# Nanobody design against an NC10 Rieske domain protein

The target was a Rieske domain-containing protein, or possibly one domain of it, from an unclassified member of candidate division NC10.

Target sequence: MARLVKVGDINELTPGQGKLVQVDGQDIALFNVNGTYYAMGAVCPHEEGPLHEGEVDGDTIICPWHSYDFNVKTGECSVDSELRVTTYVVKTEGKDLLIEVA

Starting nanobody (VHH): QLQLVESGGGLVQPGGSLRLSCEASGFTISLRDMGWYRQAPGKQRELVAYIDTDGDTDYADSVKGRFTISRDNAKNTVYLQMNSLRPEDTAIYYCAKTHGPGGEEGYAYWGKGTPVTVSS

Folding the sequences together gives this model.
């Protein structure tokens, strides 16, 4: 059964904003994309750039180091199918943001 | 959903001009490196023109002075103006969201292509 971990509050993450959180020793980037919350691994698989600092553009996150982009829903890089980040389900309970982990 | 739709190709006589358009959806073209590539029958796909996020451009030597890449950010559209066309410009032209000007096909998201034929 999946486990929910509180990672923040909806009021702390405005649309277009990313945030770094840590769950089970993993760095996870949390994003508000037009009022919907997404989570993915925070370490860009290209050369370890900080995805939580990336620009939000539609459903994509643009890594600030080399501009590889990743879909917030699938974790896939649009230009290289071998680059992928793990995605996580984000849920809200009241004002709490939670990430579903295994 | 990312999408690139090329248009403006066709049949043209040597010395003629065409303007290709590439309308993007699902992403913002000014936040990406964008390019035009072409593939003639029996040849590898090659870079034609490239525009980076700063608006800096680069061109294949074979098209310098004849082709111009540009973009209209308000329309989310990239253009290729092709002047002084030659029979060797005959190819399928592809718009691409790319990573750098290197022309490596494994590092791009491709449009469907638009055919250009330069013939008497």
């Amino acid at each position: 059964m999946a486990r929910l971990v509180k990672v923040g509050d909806i009021n702390e993450l405005t649309p277009g904003q990313g945030k770094l959180v840590q769950v089970d020793g993993q760095d996870i980037a949390l994003f508000n994309v037009n009022g919907t919350y997404y989570a993915m691994g925070a370490v860009c698989p290209h050369e370890e750039g900080p995805l939580h600092e990336g620009e939000v553009d539609g459903d994509t996150i643009i890594c600030p180091w080399h501009s590889y982009d990743f879909n917030v829903k699938t974790g896939e890089c649009s230009v290289d199918s071998e680059l992928r980040v793990t995605t996580y389900v984000v849920k809200t309970e009241g004002k709490d943001l939670l990430i579903e982990v295994a | 959903q990312l999408q690139l739709v090329e248009s403006g190709g066709g049949l043209v006589q040597p010395g003629g001009s065409l303007r290709l358009s590439c309308e993007a959806s699902g992403f913002t073209i000014s936040l990406r490196d964008m390019g035009w590539y072409r593939q003639a029958p029996g040849k590898q796909r090659e870079l034609v023109a490239y525009i980076d996020t700063d608006g800096d451009t680069d061109y294949a030597d074979s098209v310098k002075g004849r082709f111009t890449i540009s973009r209209d950010n308000a329309k989310n559209t990239v253009y290729l103006q092709m002047n002084s066309l030659r029979p060797e410009d005959t190819a399928i032209y592809y718009c691409a969201k790319t990573h750098g000007p290197g022309g490596e096909e494994g590092y791009a998201y491709w449009g469907k292509g638009t055919p250009v034929t330069v013939s008497s």

The target site comprised strand residues Glu55, Asp57, Thr60, Ile62, Ser67, Tyr68 and Asp69, and loop residues His66, Ser78, Val79 and Asp80. Numbering is sequential along each chain, with no antibody scheme applied.

All structures and binding effects were computed, so experiments might show something different. Each candidate was made from, and compared with, the best design so far, called the reference.

## 1. A108W

A108W in CDR3 was expected to reduce affinity. Alanine had only grazed target Val79, and tryptophan left the complex without a reliable model, perhaps for lack of room.

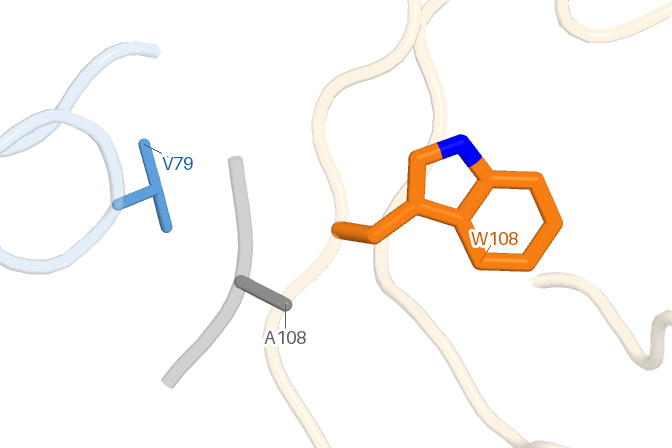
A108W beside target Val79, with the old side chain gray, the new one orange and target residues blue. Only one of the repeated predictions is pictured each time, with dashes for its possible hydrogen bonds; a bond that most other predictions lack is treated as absent in the text.

## 2. L31F

In CDR1, L31F was expected to reduce affinity. Leucine had rested against target Glu55, Asp57 and Ile62. With phenylalanine the binder could not be placed confidently, suggesting that a rigid ring fitted less well.

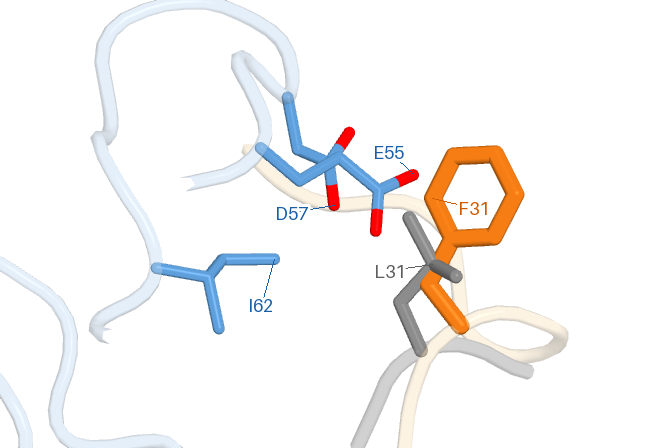
L31F with target Glu55, Asp57 and Ile62.

## 3. H99T

The CDR3 change H99T was expected to enhance affinity greatly. Histidine had packed against target Tyr68 and hydrogen-bonded to it. Threonine lost the bond but touched both Tyr68 and Val79, so its compact, branched shape may have suited this hydrophobic patch. This candidate became the reference.

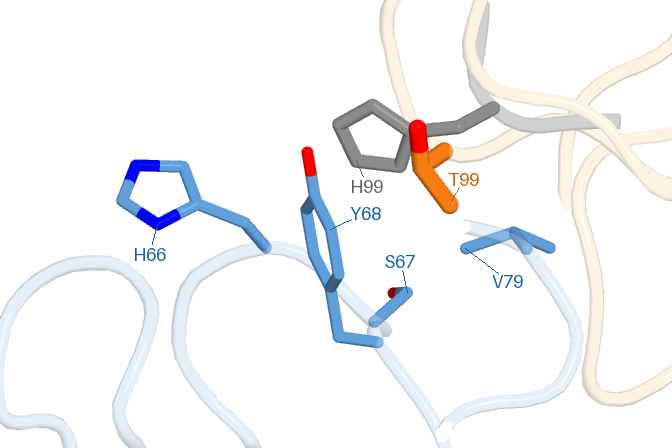
H99T with target His66, Ser67, Tyr68 and Val79.

## 4. T28H and A108I

Together, T28H in CDR1 and A108I in CDR3 were expected to reduce affinity sharply. Binder Thr28 had hydrogen-bonded to target Asp57, while Ala108 brushed target Val79. Both changes added bulk, but no dependable structure emerged to show which mattered.

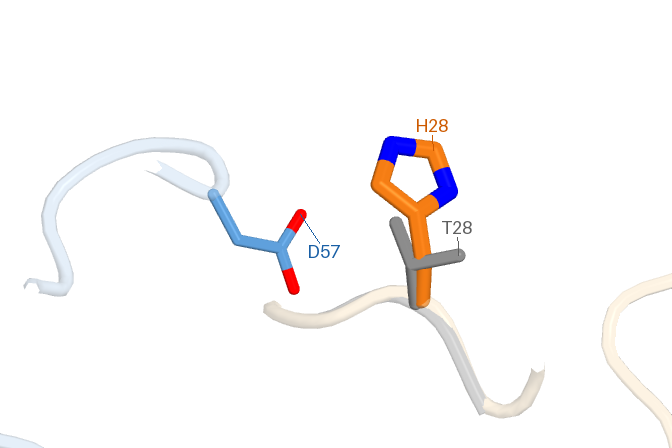
T28H near target Asp57, overlaid on the reference pose.

## 5. L31M and Y109S

Pairing L31M in CDR1 with Y109S in CDR3 was expected to reduce affinity greatly. The pair replaced the leucine lying against target Glu55, Asp57 and Ile62 and removed a ring from target Ser78. The binding mode became uncertain, and either change could have been responsible.

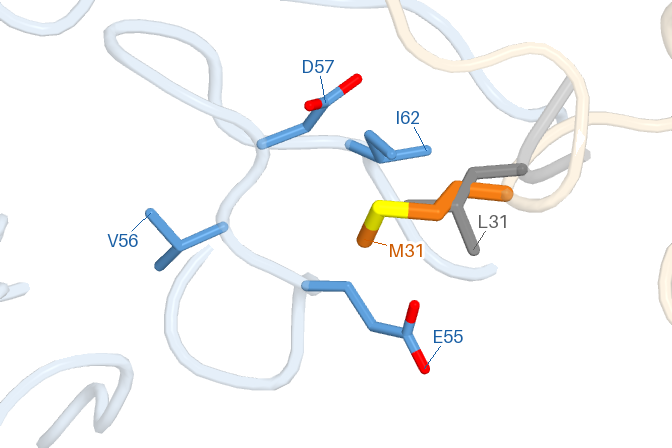
L31M with target Glu55, Val56, Asp57 and Ile62.

## 6. Y107N and Y109F

Y107N and Y109F, both in CDR3, were expected to enhance affinity. Position 107 traded packing against target Asp80 for a hydrogen bond to target Tyr68. Position 109, previously against target Ser78, now only skimmed Ser78 and Val79. The new bond plausibly helped, although neither change was tried alone. Both were carried forward.

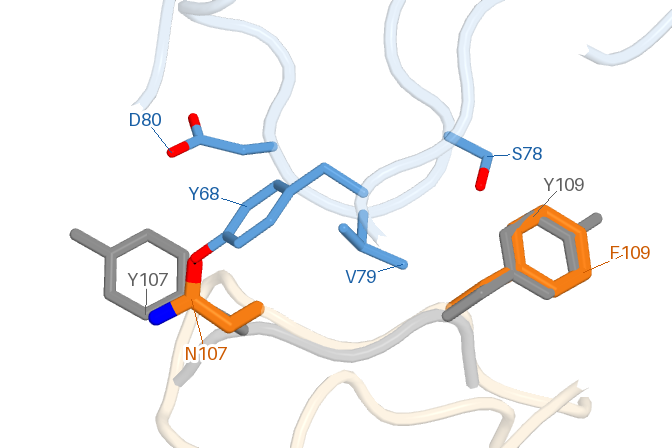
Y107N and Y109F with target Tyr68, Ser78, Val79 and Asp80.

## 7. K97F

Affinity was expected to be reduced by K97F in CDR3. Lysine had formed a salt bridge with target Asp69 and a hydrogen bond with target Ser78. Phenylalanine instead leaned on target Val79, and binder Asn107 gained packing against target Val79 and Asp80. These contacts apparently could not make up for the lost polar pairing.

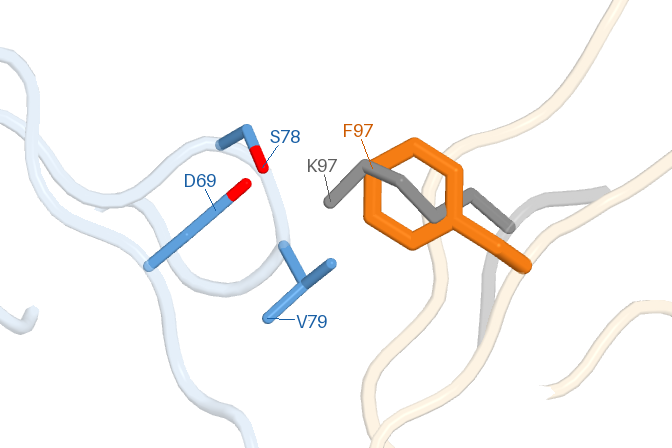
K97F with target Asp69, Ser78 and Val79.

## 8. F27R and R32S

The CDR1 pair F27R and R32S was expected to reduce affinity severely. Binder Phe27 had scarcely reached target Asp57, whereas Arg32 formed salt bridges with target Asp57 and Asp69, hydrogen-bonded to Thr60 and lay against Ile62. No trustworthy complex was modelled. Losing that network seemed the likelier cause, though the changes were not separated.

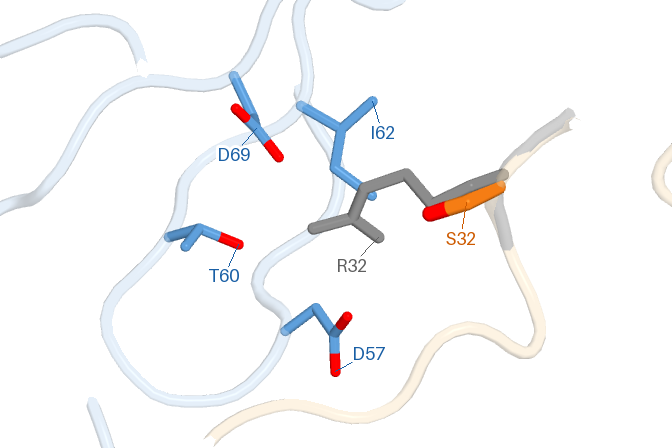
R32S overlaid on the reference pose, with target Asp57, Thr60, Ile62 and Asp69.

## 9. G100D

G100D in CDR3 was expected to enhance affinity. Neither residue made lasting contact with the target, but neighbouring binder Thr99 gained a hydrogen bond to target Tyr68 and lost its packing against Val79. Replacing flexible glycine may have favored a different loop shape. The change joined the reference.

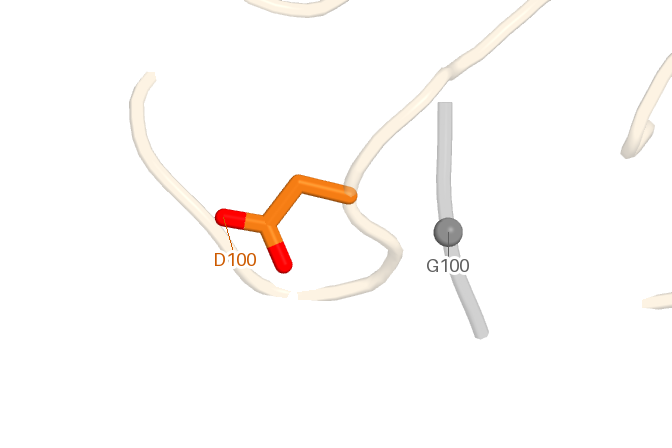
G100D, with no target residue near enough to draw.

## 10. G26R and T99I

Combining G26R in CDR1 with T99I in CDR3 was expected to reduce affinity greatly. Binder Gly26 had no stable target contact, while Thr99 packed against and hydrogen-bonded to target Tyr68. Isoleucine lacks threonine's hydroxyl, a possible explanation, but the pose was unresolved and the arginine may also have contributed.

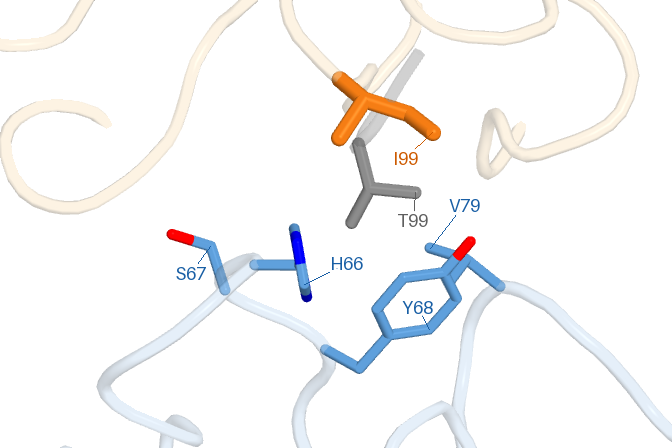
T99I overlaid on the reference pose, with target His66, Ser67, Tyr68 and Val79.

## 11. P101D

Further along CDR3, P101D was expected to reduce affinity. Proline had made no persistent contact, whereas aspartate hydrogen-bonded to target His46 and Tyr68 and touched His66. Binder Asp100 also gained packing and a backbone bond with target His66. However, binder Thr99 exchanged its bond to target Tyr68 for packing against Val79. That loss, or the loss of proline's rigidity, may have outweighed the gains.

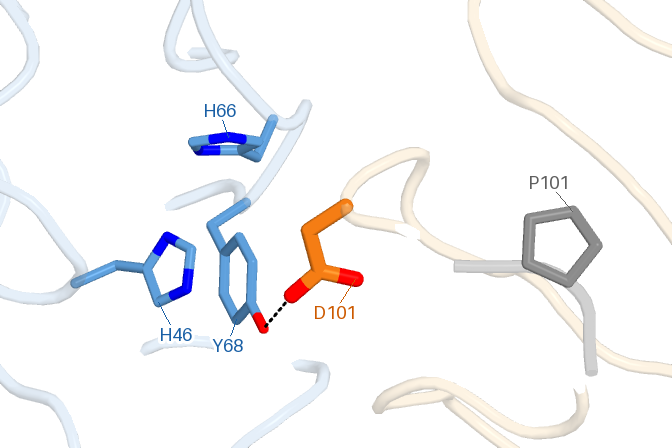
P101D with target His46, His66 and Tyr68, the old binder overlaid on the new pose.

## 12. T98V

T98V in CDR3 was expected to reduce affinity sharply. Neither side chain steadily engaged the target, yet binder Thr99 lost its hydrogen bond to target Tyr68. Since valine resembles threonine in shape, the hydroxyl at position 98 may have supported the loop.

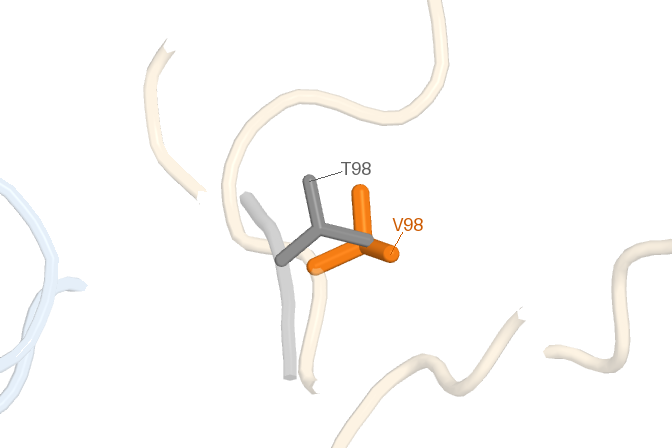
T98V, with no target residue within drawing range.

## 13. R32K

In CDR1, R32K was expected to reduce affinity greatly. Arginine had linked target Asp57, Thr60, Ile62 and Asp69, and lysine yielded no convincing pose. Positive charge alone seemed insufficient, probably because arginine's broad guanidinium group can serve several partners at once.

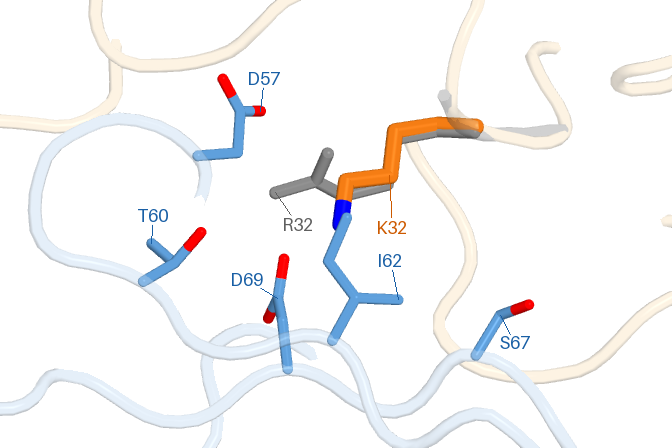
R32K overlaid on the reference pose, with target Asp57, Thr60, Ile62, Ser67 and Asp69.

## 14. G106D and N107L

The adjacent CDR3 changes G106D and N107L were expected to reduce affinity severely. Position 106 lost its backbone hydrogen bond with target Asp80 and merely grazed Val79. Position 107 gave up bonds to target Tyr68 and the Val79 backbone for packing against Asp80. Binder Thr99 also lost its bond to target Tyr68. The loop's polar network appeared disrupted, though neither change could be singled out.

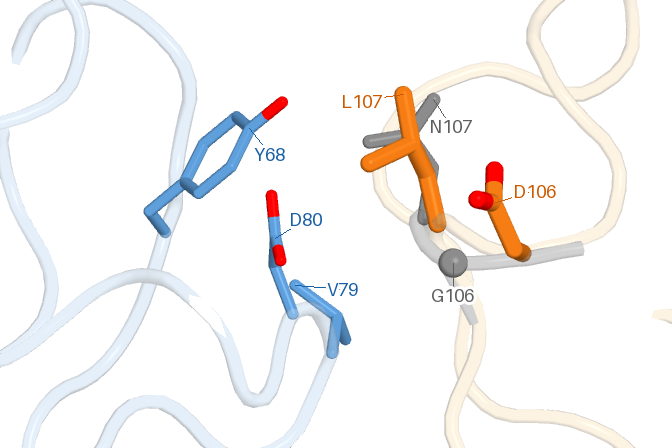
G106D and N107L with target Tyr68, Val79 and Asp80.

## 15. T28H

On its own, T28H in CDR1 was expected to reduce affinity greatly. Histidine kept threonine's hydrogen bonding to target Asp57 and added packing, so local contacts did not explain the result. In CDR3, Thr99 lost its bond to target Tyr68, possibly reflecting a shift in the binder's seating.

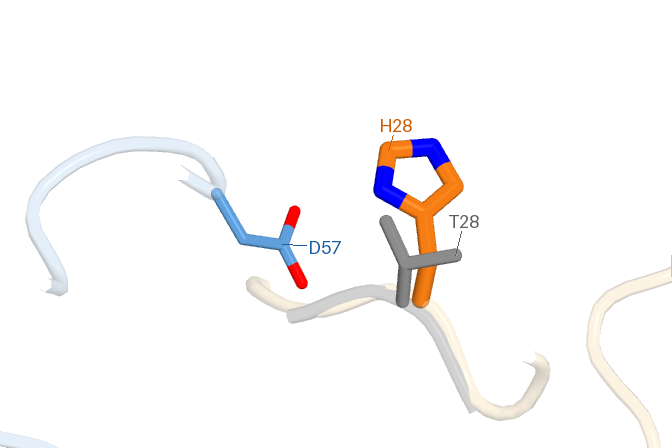
T28H with target Asp57.

## 16. L31F

Applied to the updated reference, L31F in CDR1 was expected to reduce affinity. This time phenylalanine was modelled against target Glu55, Asp57 and Ile62, just as leucine had been. The unchanged partners offered no explanation, though a poorer shape match would fit both attempts.

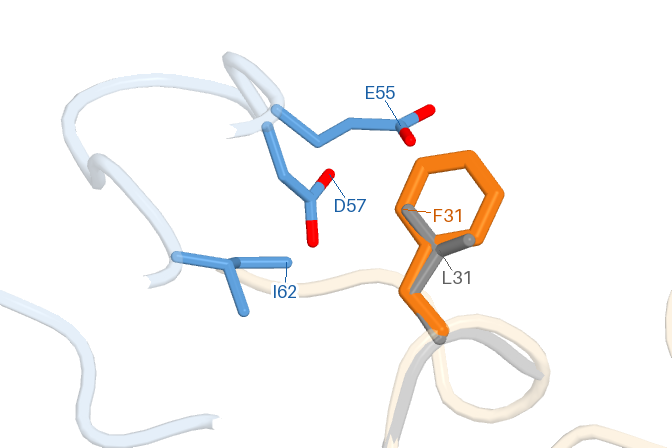
L31F beside target Glu55, Asp57 and Ile62.

## 17. N107V

Affinity was expected to be sharply reduced by N107V in CDR3. Asparagine had hydrogen-bonded to target Tyr68 and, through its backbone, to Val79. Valine gave no reliable complex, perhaps because its branched, nonpolar side chain cannot form hydrogen bonds.

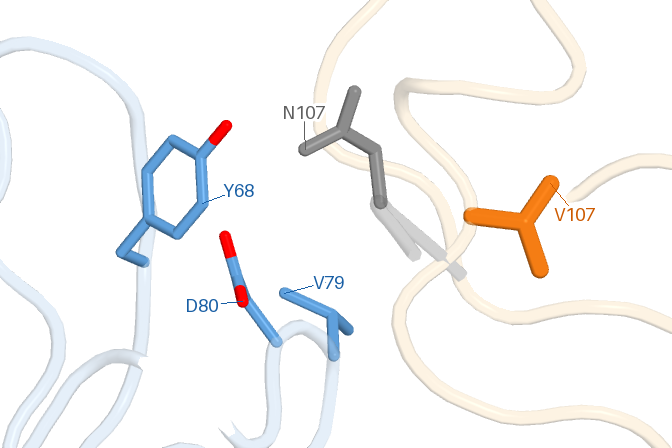
N107V overlaid on the reference pose, with target Tyr68, Val79 and Asp80.

## 18. N107D

At the same position, N107D was expected to reduce affinity greatly. The binder's placement became uncertain, leaving the fate of its bonds to target Tyr68 and Val79 unknown. Aspartate matches asparagine in size but lacks its side-chain donor, and its charge may have been repelled by target Asp69 and Asp80.

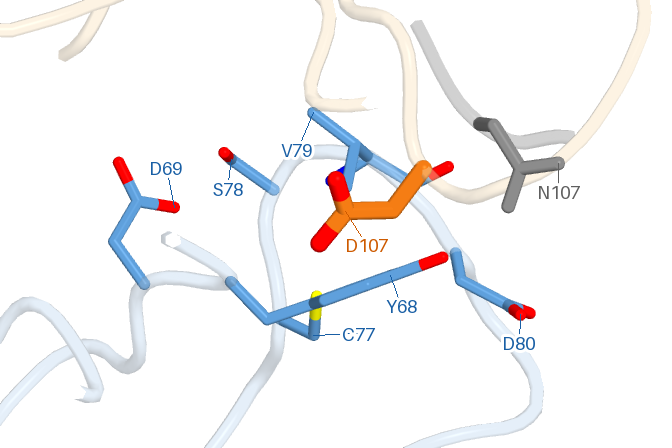
N107D overlaid on the reference pose, with target Tyr68, Asp69, Cys77, Ser78, Val79 and Asp80.

## The final design

Candidate 9 was the best overall. It carried H99T, G100D, Y107N and Y109F, which together were expected to enhance affinity greatly over the start, and its interface was predicted with confidence.

Final sequence: QLQLVESGGGLVQPGGSLRLSCEASGFTISLRDMGWYRQAPGKQRELVAYIDTDGDTDYADSVKGRFTISRDNAKNTVYLQMNSLRPEDTAIYYCAKTTDPGGEEGNAFWGKGTPVTVSS

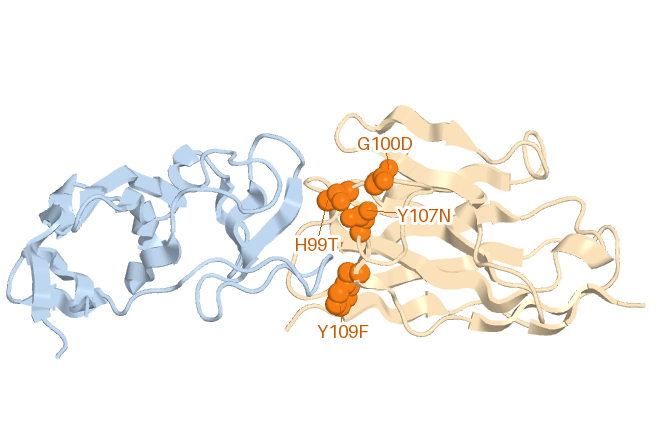
The final complex, with the target pale blue, the binder pale orange and side chains that differ from the start as orange spheres.

## What the predictions favored

On the target's acidic strands, the predictions favored binder Arg32 bridging Asp57 and Asp69, and binder Lys97 pairing with Asp69 and nearby Ser78. In CDR1 they also preferred small, polar Thr28 at target Asp57 and aliphatic Leu31 against target Ile62.

Around target Tyr68, they favored compact, neutral hydrogen-bonding residues, namely binder Thr99 and Asn107. The backbone of binder Gly106, Asn107 and Ala108 paired with that of target Val79 and Asp80. Binder Thr98, Asp100 and Pro101 seemed to matter indirectly, perhaps by shaping CDR3.

The predictions argued against replacing binder Arg32, even with lysine, placing rings at 28, 31, 97 or 108, or making 107 hydrophobic or acidic. New contacts did not pay off when the bond between binder Thr99 and target Tyr68 was lost along the way.